Side-chain replacements in a minibinder designed against toxin HicA

The target was toxin HicA from Candidatus Roizmanbacteria: MLKLPILTSRQVVKILKKKGFEPVRQTGSHLTFNNRLTRKITVVPIHSDDIAKGKMKSIIKQAGLSIGDFIK

The starting binder had the sequence: SREEDYRKMKRIFEEIKRKYNAGEFEDPDDAFASFVNAVRDKLDVDLEELVSLFTKLVEEEGGEGNELLAEIRKHLRDFAAALKKKRRQ

The two are predicted to dock like this:
């Protein structure tokens, strides 16, 4: 069974960029990413070192990605 | 048509609102992303047109929004403005 590791905001941003997401705008402490090819968006908290697993699952789902994309 | 797009967008928003009130989203950002992703999946509208349609929805609701309506309007306007600025000036 694949388990989602605990990731920092910086690590999540790096993976999103590799998958074609670009940062668009910071609203408060949150950064919205857009993928022009897939037309998906997702929102990442940027003031936290570690992102809670519930929030990570939300980020992944909205980005149209899989847990496997975030496992090293 | 714009009228058809509006009806579809409104239907999507009502489903998001139902899920939000039922606690199905992690936070308002999650609801916002879900709304935008659903609209982009089902309608062929750009972000500026989505802002226009959502503004009409806010006006139809009497300008009095529930919490989610206000949050999505704020996030959507910020997102659209950022994309316009990024295209240059």
């Amino acid at each position: 069974m694949l388990k989602l590791p605990i990731l920092t905001s910086r690590q999540v941003v790096k993976i999103l960029k590799k998958k074609g997401f670009e940062p668009v705008r910071q609203t408060g402490s949150h950064l919205t990413f857009n993928n022009r090819l897939t037309r998906k968006i997702t929102v990442v908290p940027i003031h936290s070192d570690d992102i809670a697993k519930g929030k990570m699952k939300s980020i992944i789902k909205q980005a149209g990605l899989s847990i496997g994309d975030f496992i090293k | 048509s714009r009228e058809e797009d509006y009806r579809k967008m409104k239907r999507i928003f009502e489903e998001i609102k139902r899920k939000y009130n039922a606690g199905e989203f992690e936070d308002p950002d999650d609801a916002f992303a879900s709304f935008v992703n659903a609209v982009r999946d089902k309608l062929d509208v750009d972000l500026e047109e989505l802002v226009s349609l959502f503004t009409k929805l806010v006006e139809e609701e009497g300008g009095e929004g529930n919490e989610l309506l206000a949050e999505i309007r704020k996030h959507l306007r910020d997102f659209a403005a950022a994309l316009k600025k990024k295209r240059r000036q």

All structures and outcomes described here were computed, and none was tested by experiment.

The first mutant combined A33T, L43T, D78A and A82T in the binder and scored below the starting design, which remained the template, the best design so far and the basis for further replacements. In helix 2, binder A33 had rested against target I41 and Q62, and threonine extended this contact to T42 and V43. The other new residues made backbone-mediated hydrogen bonds to target R39, R25 and V24. The added contacts did not explain the decline, although a branched side chain may have crowded position 33.

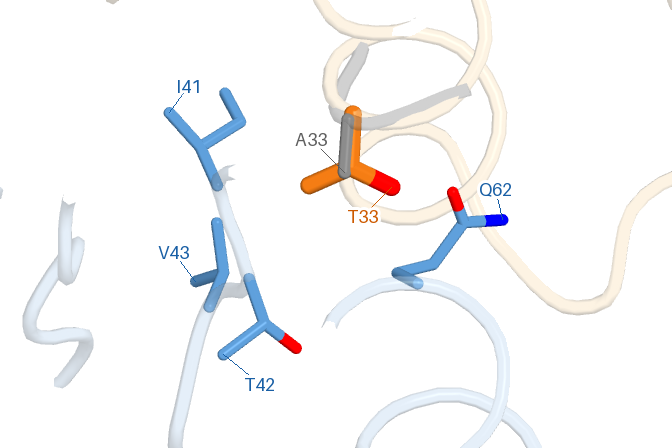
Binder A33T beside target I41, T42, V43 and Q62, with the old side chain in gray, the new one in orange and target residues in blue. The close-ups each come from a single predicted structure, whose polar contacts are dashed; the discussion ignores those that don't recur across predictions.

With F79L and A82Q, both in helix 4, the binder scored about level with the template, which was retained. Binder F79 had covered target V24, T32, N34 and I41, whereas leucine reached only the hydrophobic V24 and I41. Glutamine at 82 lay against target V24 and R25, as alanine had. Leucine may have preserved the most useful part of the ring's contact.

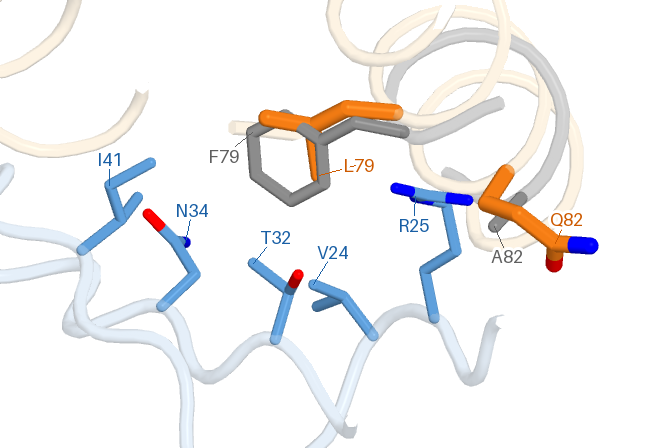
Binder F79L and A82Q with target V24, R25, T32, N34 and I41.

The mutant carrying E26Y and A82G scored above the template and took its place. Like the glutamate before it, Y26 in the binder loop preceding helix 2 lay against target G54 and K55. An aromatic ring can cover the helix backbone exposed at a glycine, which may have favored tyrosine. Binder G82 only grazed target V24 and R25, while binder D78 gained a hydrogen bond to target T27, and binder D27 and F32 settled against target K55 and V43, respectively. Either replacement could have supplied the benefit.

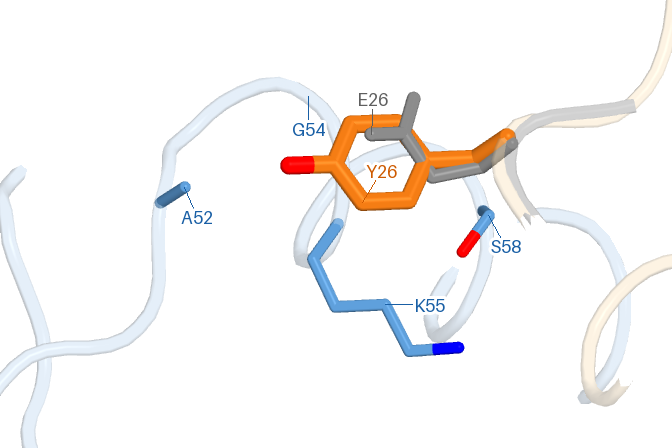
Binder E26Y near target A52, G54, K55 and S58.

Y26Q together with A33G scored below the new template. Glutamine kept the contact with target G54 but not K55, and glycine, lacking alanine's methyl group, scarcely reached target I41 and Q62. A new salt bridge between binder D30 and target K55 apparently did not offset the looser fit.

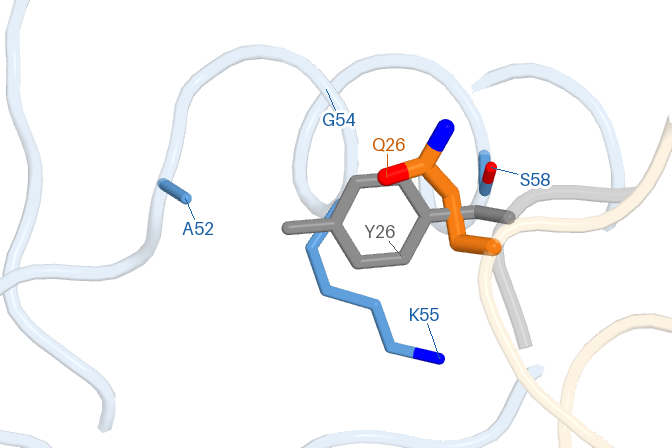
Binder Y26Q near target A52, G54, K55 and S58.

Introducing D27A and L83M gave a mutant that scored above the template, and both replacements were carried forward. Alanine gave up the loop's salt bridge to target K55, but binder D29 and D30 each paired with that lysine instead, suggesting that D27 was dispensable. In helix 4, methionine met target V24 and N34, as leucine had in the template. Its flexible, nonpolar chain may have fitted this strand surface better, although its effect was not isolated.

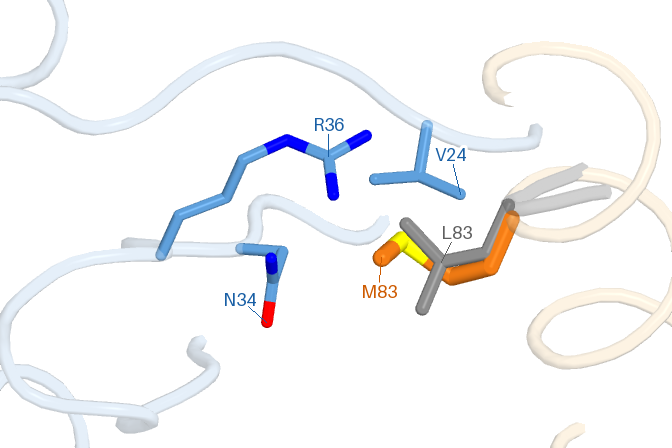
Binder L83M with target V24, N34 and R36.

The combination of S34M, R40E, K74H and F79E scored far below the template, and the binder could not be placed reliably on the target. Previously, binder R40 had hydrogen-bonded to target N34 and the R39 backbone, binder K74 had touched target T27, and binder S34 had only skimmed target Q62. Reversing the charge at 40 and putting a carboxylate where F79 had covered target V24 and I41 were both plausible causes.

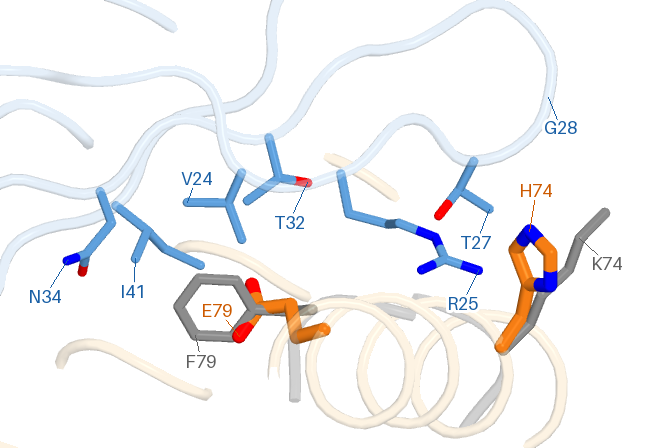
Binder F79E and K74H, overlaid on the template's pose, near target V24, T27, T32, N34 and I41.

A33R with K86P also scored far below the template and left the binding arrangement uncertain. Arginine was probably too large for the space that alanine occupied against target I41 and Q62. Binder K86 had contacted target V24 and hydrogen-bonded to the P23 backbone; proline could not donate that bond and may also have distorted helix 4.

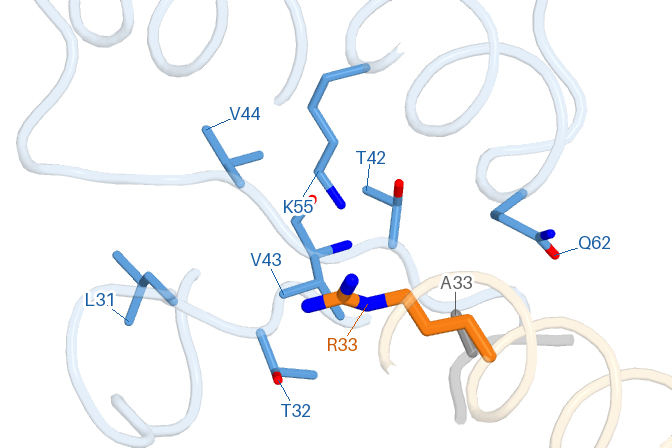
Binder A33R, overlaid on the template's pose, among target T32, T42, V43, K55 and Q62.

Pairing Y26E with R40Q produced a mutant that scored far below the template. Glutamate remained against target K55 but left G54. Glutamine preserved a backbone hydrogen bond with target R39, yet lost the bond that the longer arginine had made to target N34. Removing a positive charge from beside target R39 might have been expected to help, but any such benefit seemed to be outweighed.

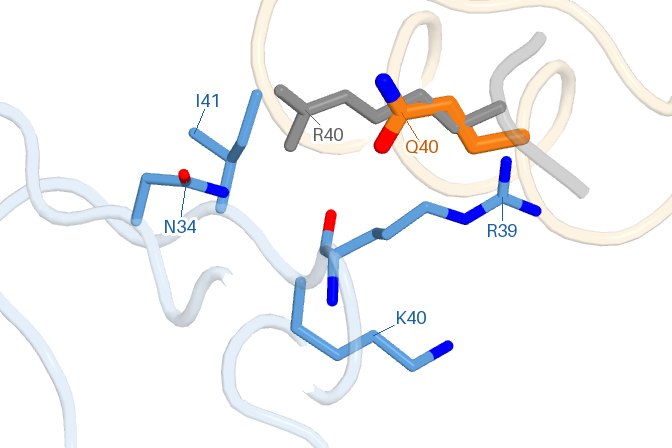
Binder R40Q with target N34, R39, K40 and I41.

When F25I, D29N, A33V and F79W were made together, the binder scored far below the template. Position 25 lost its marginal contact with target Q62, and asparagine at 29 lost aspartate's hydrogen bond to target H30 and salt bridge to K55. Valine at 33 reached target T42 and V43, as threonine had. Tryptophan met target R25 and I41 but no longer V24, T32 or N34, so the larger ring appeared to sit differently on the strands.

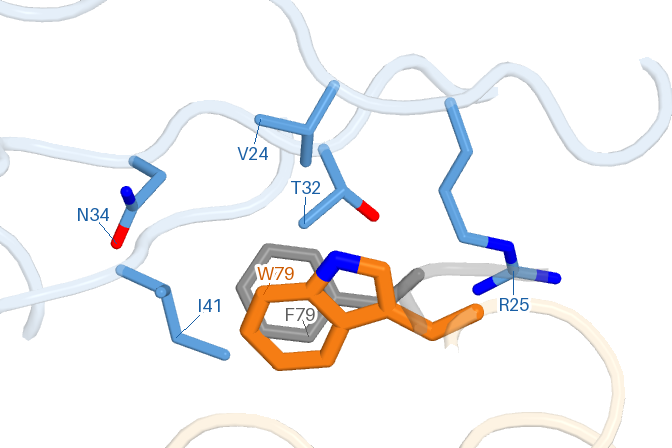
Binder F79W with target V24, R25, T32, N34 and I41.

The R40S and M83K mutant likewise scored far below the template. Serine retained only a backbone hydrogen bond with target R39. Lysine at 83 stayed against target V24 and hydrogen-bonded to N34, while binder K86 lost its hold on target P23 and V24. A bond to target N34 from helix 4 thus did not seem to substitute for the arginine, and a charge beside the nonpolar V24 may have carried its own cost.

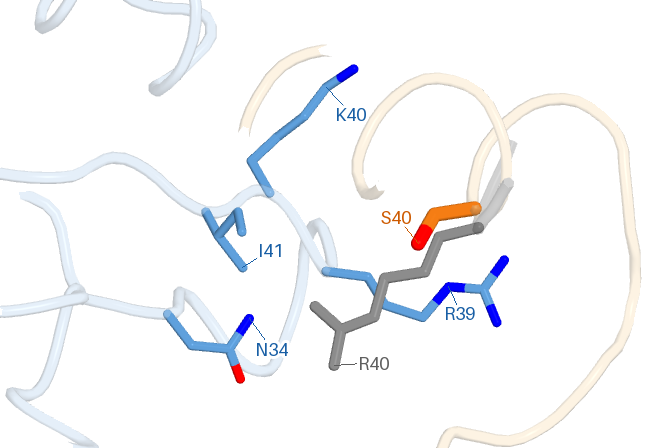
Binder R40S with target N34, R39, K40 and I41.

Next, N37G with F79N scored far below the template. Binder N37 had rested on target K40 and hydrogen-bonded to the backbones of I41 and Q62 and to the Q62 side chain; glycine maintained none of this and is also a poor helix former. Asparagine at 79 hydrogen-bonded to target T32 but left V24 and I41. The mutant therefore lacked both a polar anchor and a hydrophobic contact, and their shares in the outcome could not be separated.

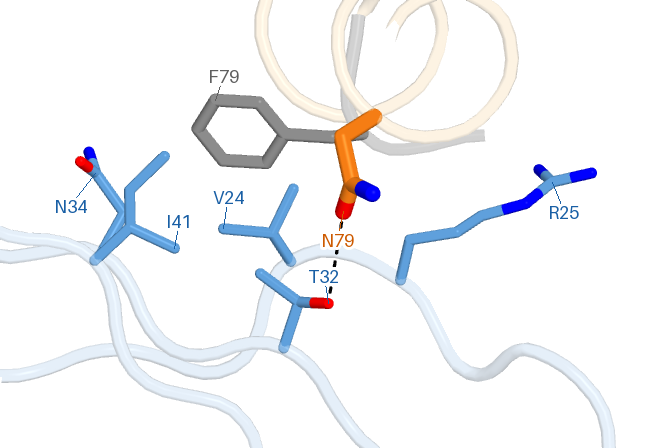
Binder F79N with target V24, R25, T32, N34 and I41.

A binder bearing S34V and N37F scored far below the template, with no dependable model of the complex. Because binder S34 had made little contact, N37F was the likelier cause. Phenylalanine could not reproduce the amide's hydrogen bonds to target I41 and Q62, and it added bulk close to the target backbone.

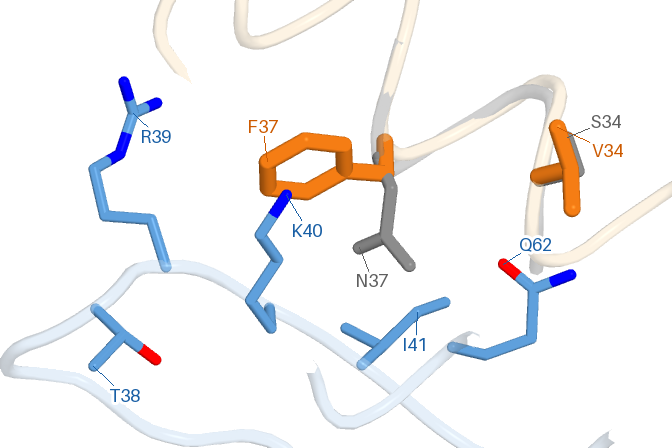
Binder N37F and S34V, overlaid on the template's pose, near target R39, K40, I41 and Q62.

With A33I and M83H, the score again fell far below that of the template. Isoleucine added a contact with target V43, but neighboring binder D29 lost contacts with target H30, V43 and K55, as though the larger residue had wedged this end of helix 2 away. Histidine did not maintain methionine's contacts with target V24 and N34.

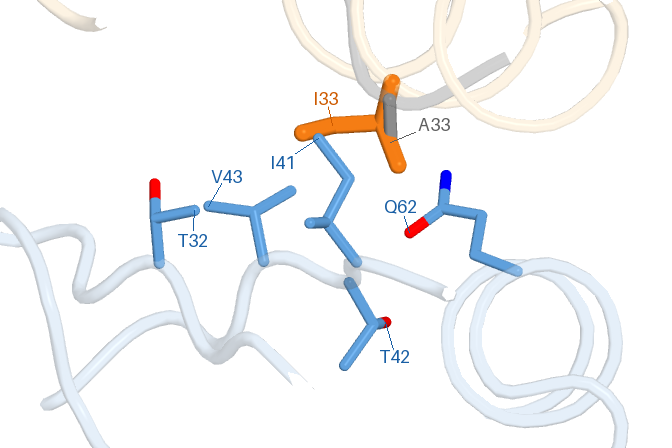
Binder A33I among target T32, I41, T42, V43 and Q62.

Y26E combined with H75L scored below the template. This time glutamate touched target G54 but not K55, and binder D30 lost contact with target S58. Leucine at 75 in helix 4 met target T27 just as histidine had, which pointed tentatively to the loss of tyrosine as the cause.

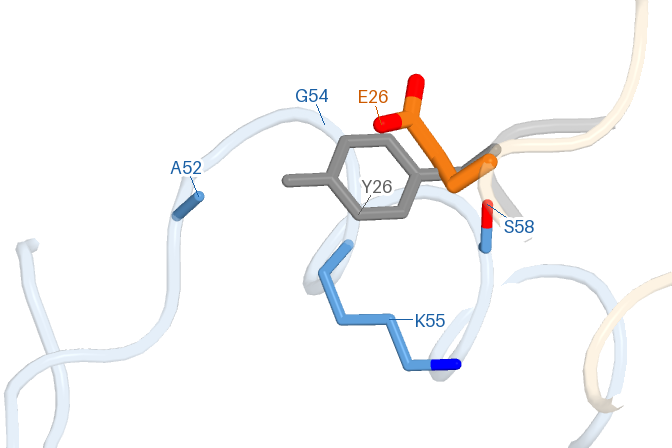
Binder Y26E near target A52, G54, K55 and S58.

The mutant containing Y26D and R40D scored far below the template. The aspartates formed salt bridges with target K55 and R39, respectively, but the tyrosine's cover over target G54 and the arginine's hydrogen bonds to target N34 and the R39 backbone disappeared. Binder D29 also lost its bonds to target H30 and K55. Matching the target's positive charges apparently counted for less than the reach and shape of the larger side chains.

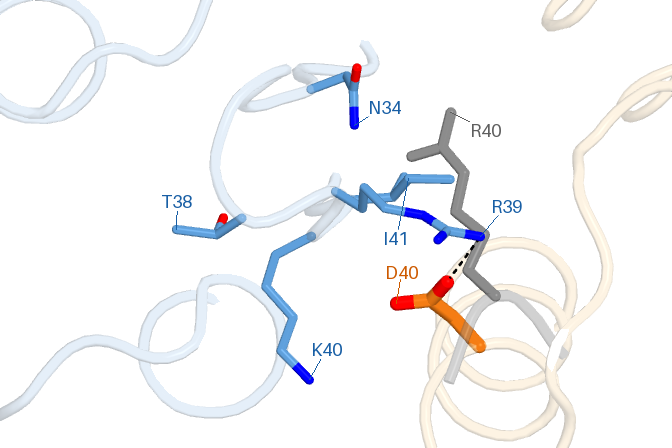
Binder R40D with target N34, T38, R39, K40 and I41.

Together, D29P, S34T, L47A and K85E scored above the template and were adopted. Binder K85 had had no lasting partner on the target, whereas glutamate formed a salt bridge with target R25. Proline at 29 still lay against target H30 but gave up aspartate's polar bonds and its contact with V43; near the start of helix 2, it may have steadied the backbone. Binder T34 only brushed target Q62, like serine before it, and position 47 in helix 3 stayed outside the interface. Binder D30 gained a hydrogen bond to the target Q62 side chain as binder N37 lost one. No single replacement could be credited.

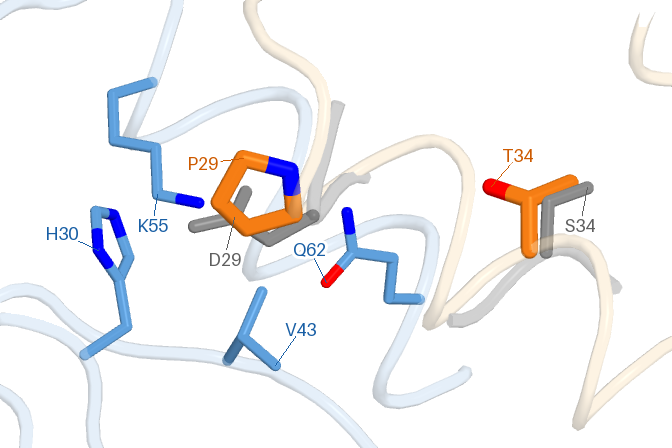
Binder D29P and S34T with target H30, V43, K55 and Q62.

This last mutant was the best design overall and scored far above the starting binder, with a confidently predicted interface. It carried E26Y, D27A, D29P, S34T, L47A, A82G, L83M and K85E, giving the sequence: SREEDYRKMKRIFEEIKRKYNAGEFYAPPDAFATFVNAVRDKLDVDAEELVSLFTKLVEEEGGEGNELLAEIRKHLRDFAAGMKEKRRQ

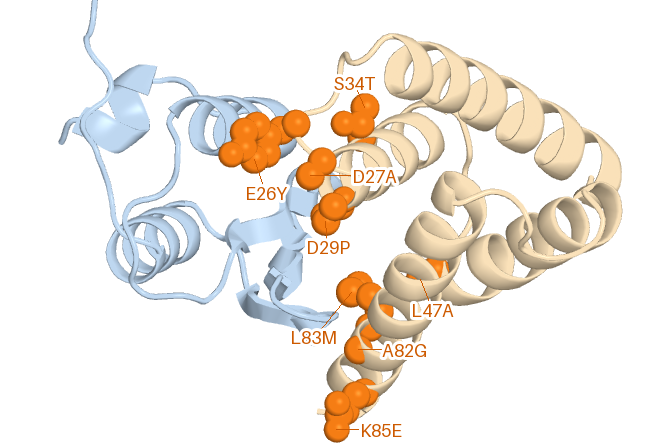
The final complex, with the target in pale blue, the binder in pale orange and side chains that differ from the start as orange spheres.

Taken together, the predictions favored a binder that covered target V24, I41 and V43 with nonpolar side chains and hydrogen-bonded to the nearby target backbone. Since every mutant held several replacements, preferences at individual positions remained inferences. In binder helix 2, F32 and V36 lay on target I41, alanine appeared to be the fitting size at 33, asparagine at 37 bonded to the backbones of target I41 and Q62, and arginine at 40 reached target N34 and the R39 backbone. In binder helix 4, the favored residues were phenylalanine, or possibly leucine, at 79 and methionine at 83, with D78, E85 and K86 making polar contacts to target T27, R25 and P23, respectively. Against the target helix, the predictions favored binder Y26 over target G54 and K55, with an acidic partner for that lysine supplied by binder D30.

The predictions disfavored mutants with glycine or larger side chains in place of binder A33, any tested replacement of N37 or R40, polar residues or tryptophan at 79, lysine or histidine at 83, and acidic or amide residues at 26. Added charge pairs were no reliable guide, as the favored designs all kept the hydrophobic contacts and backbone hydrogen bonds at the center of the interface.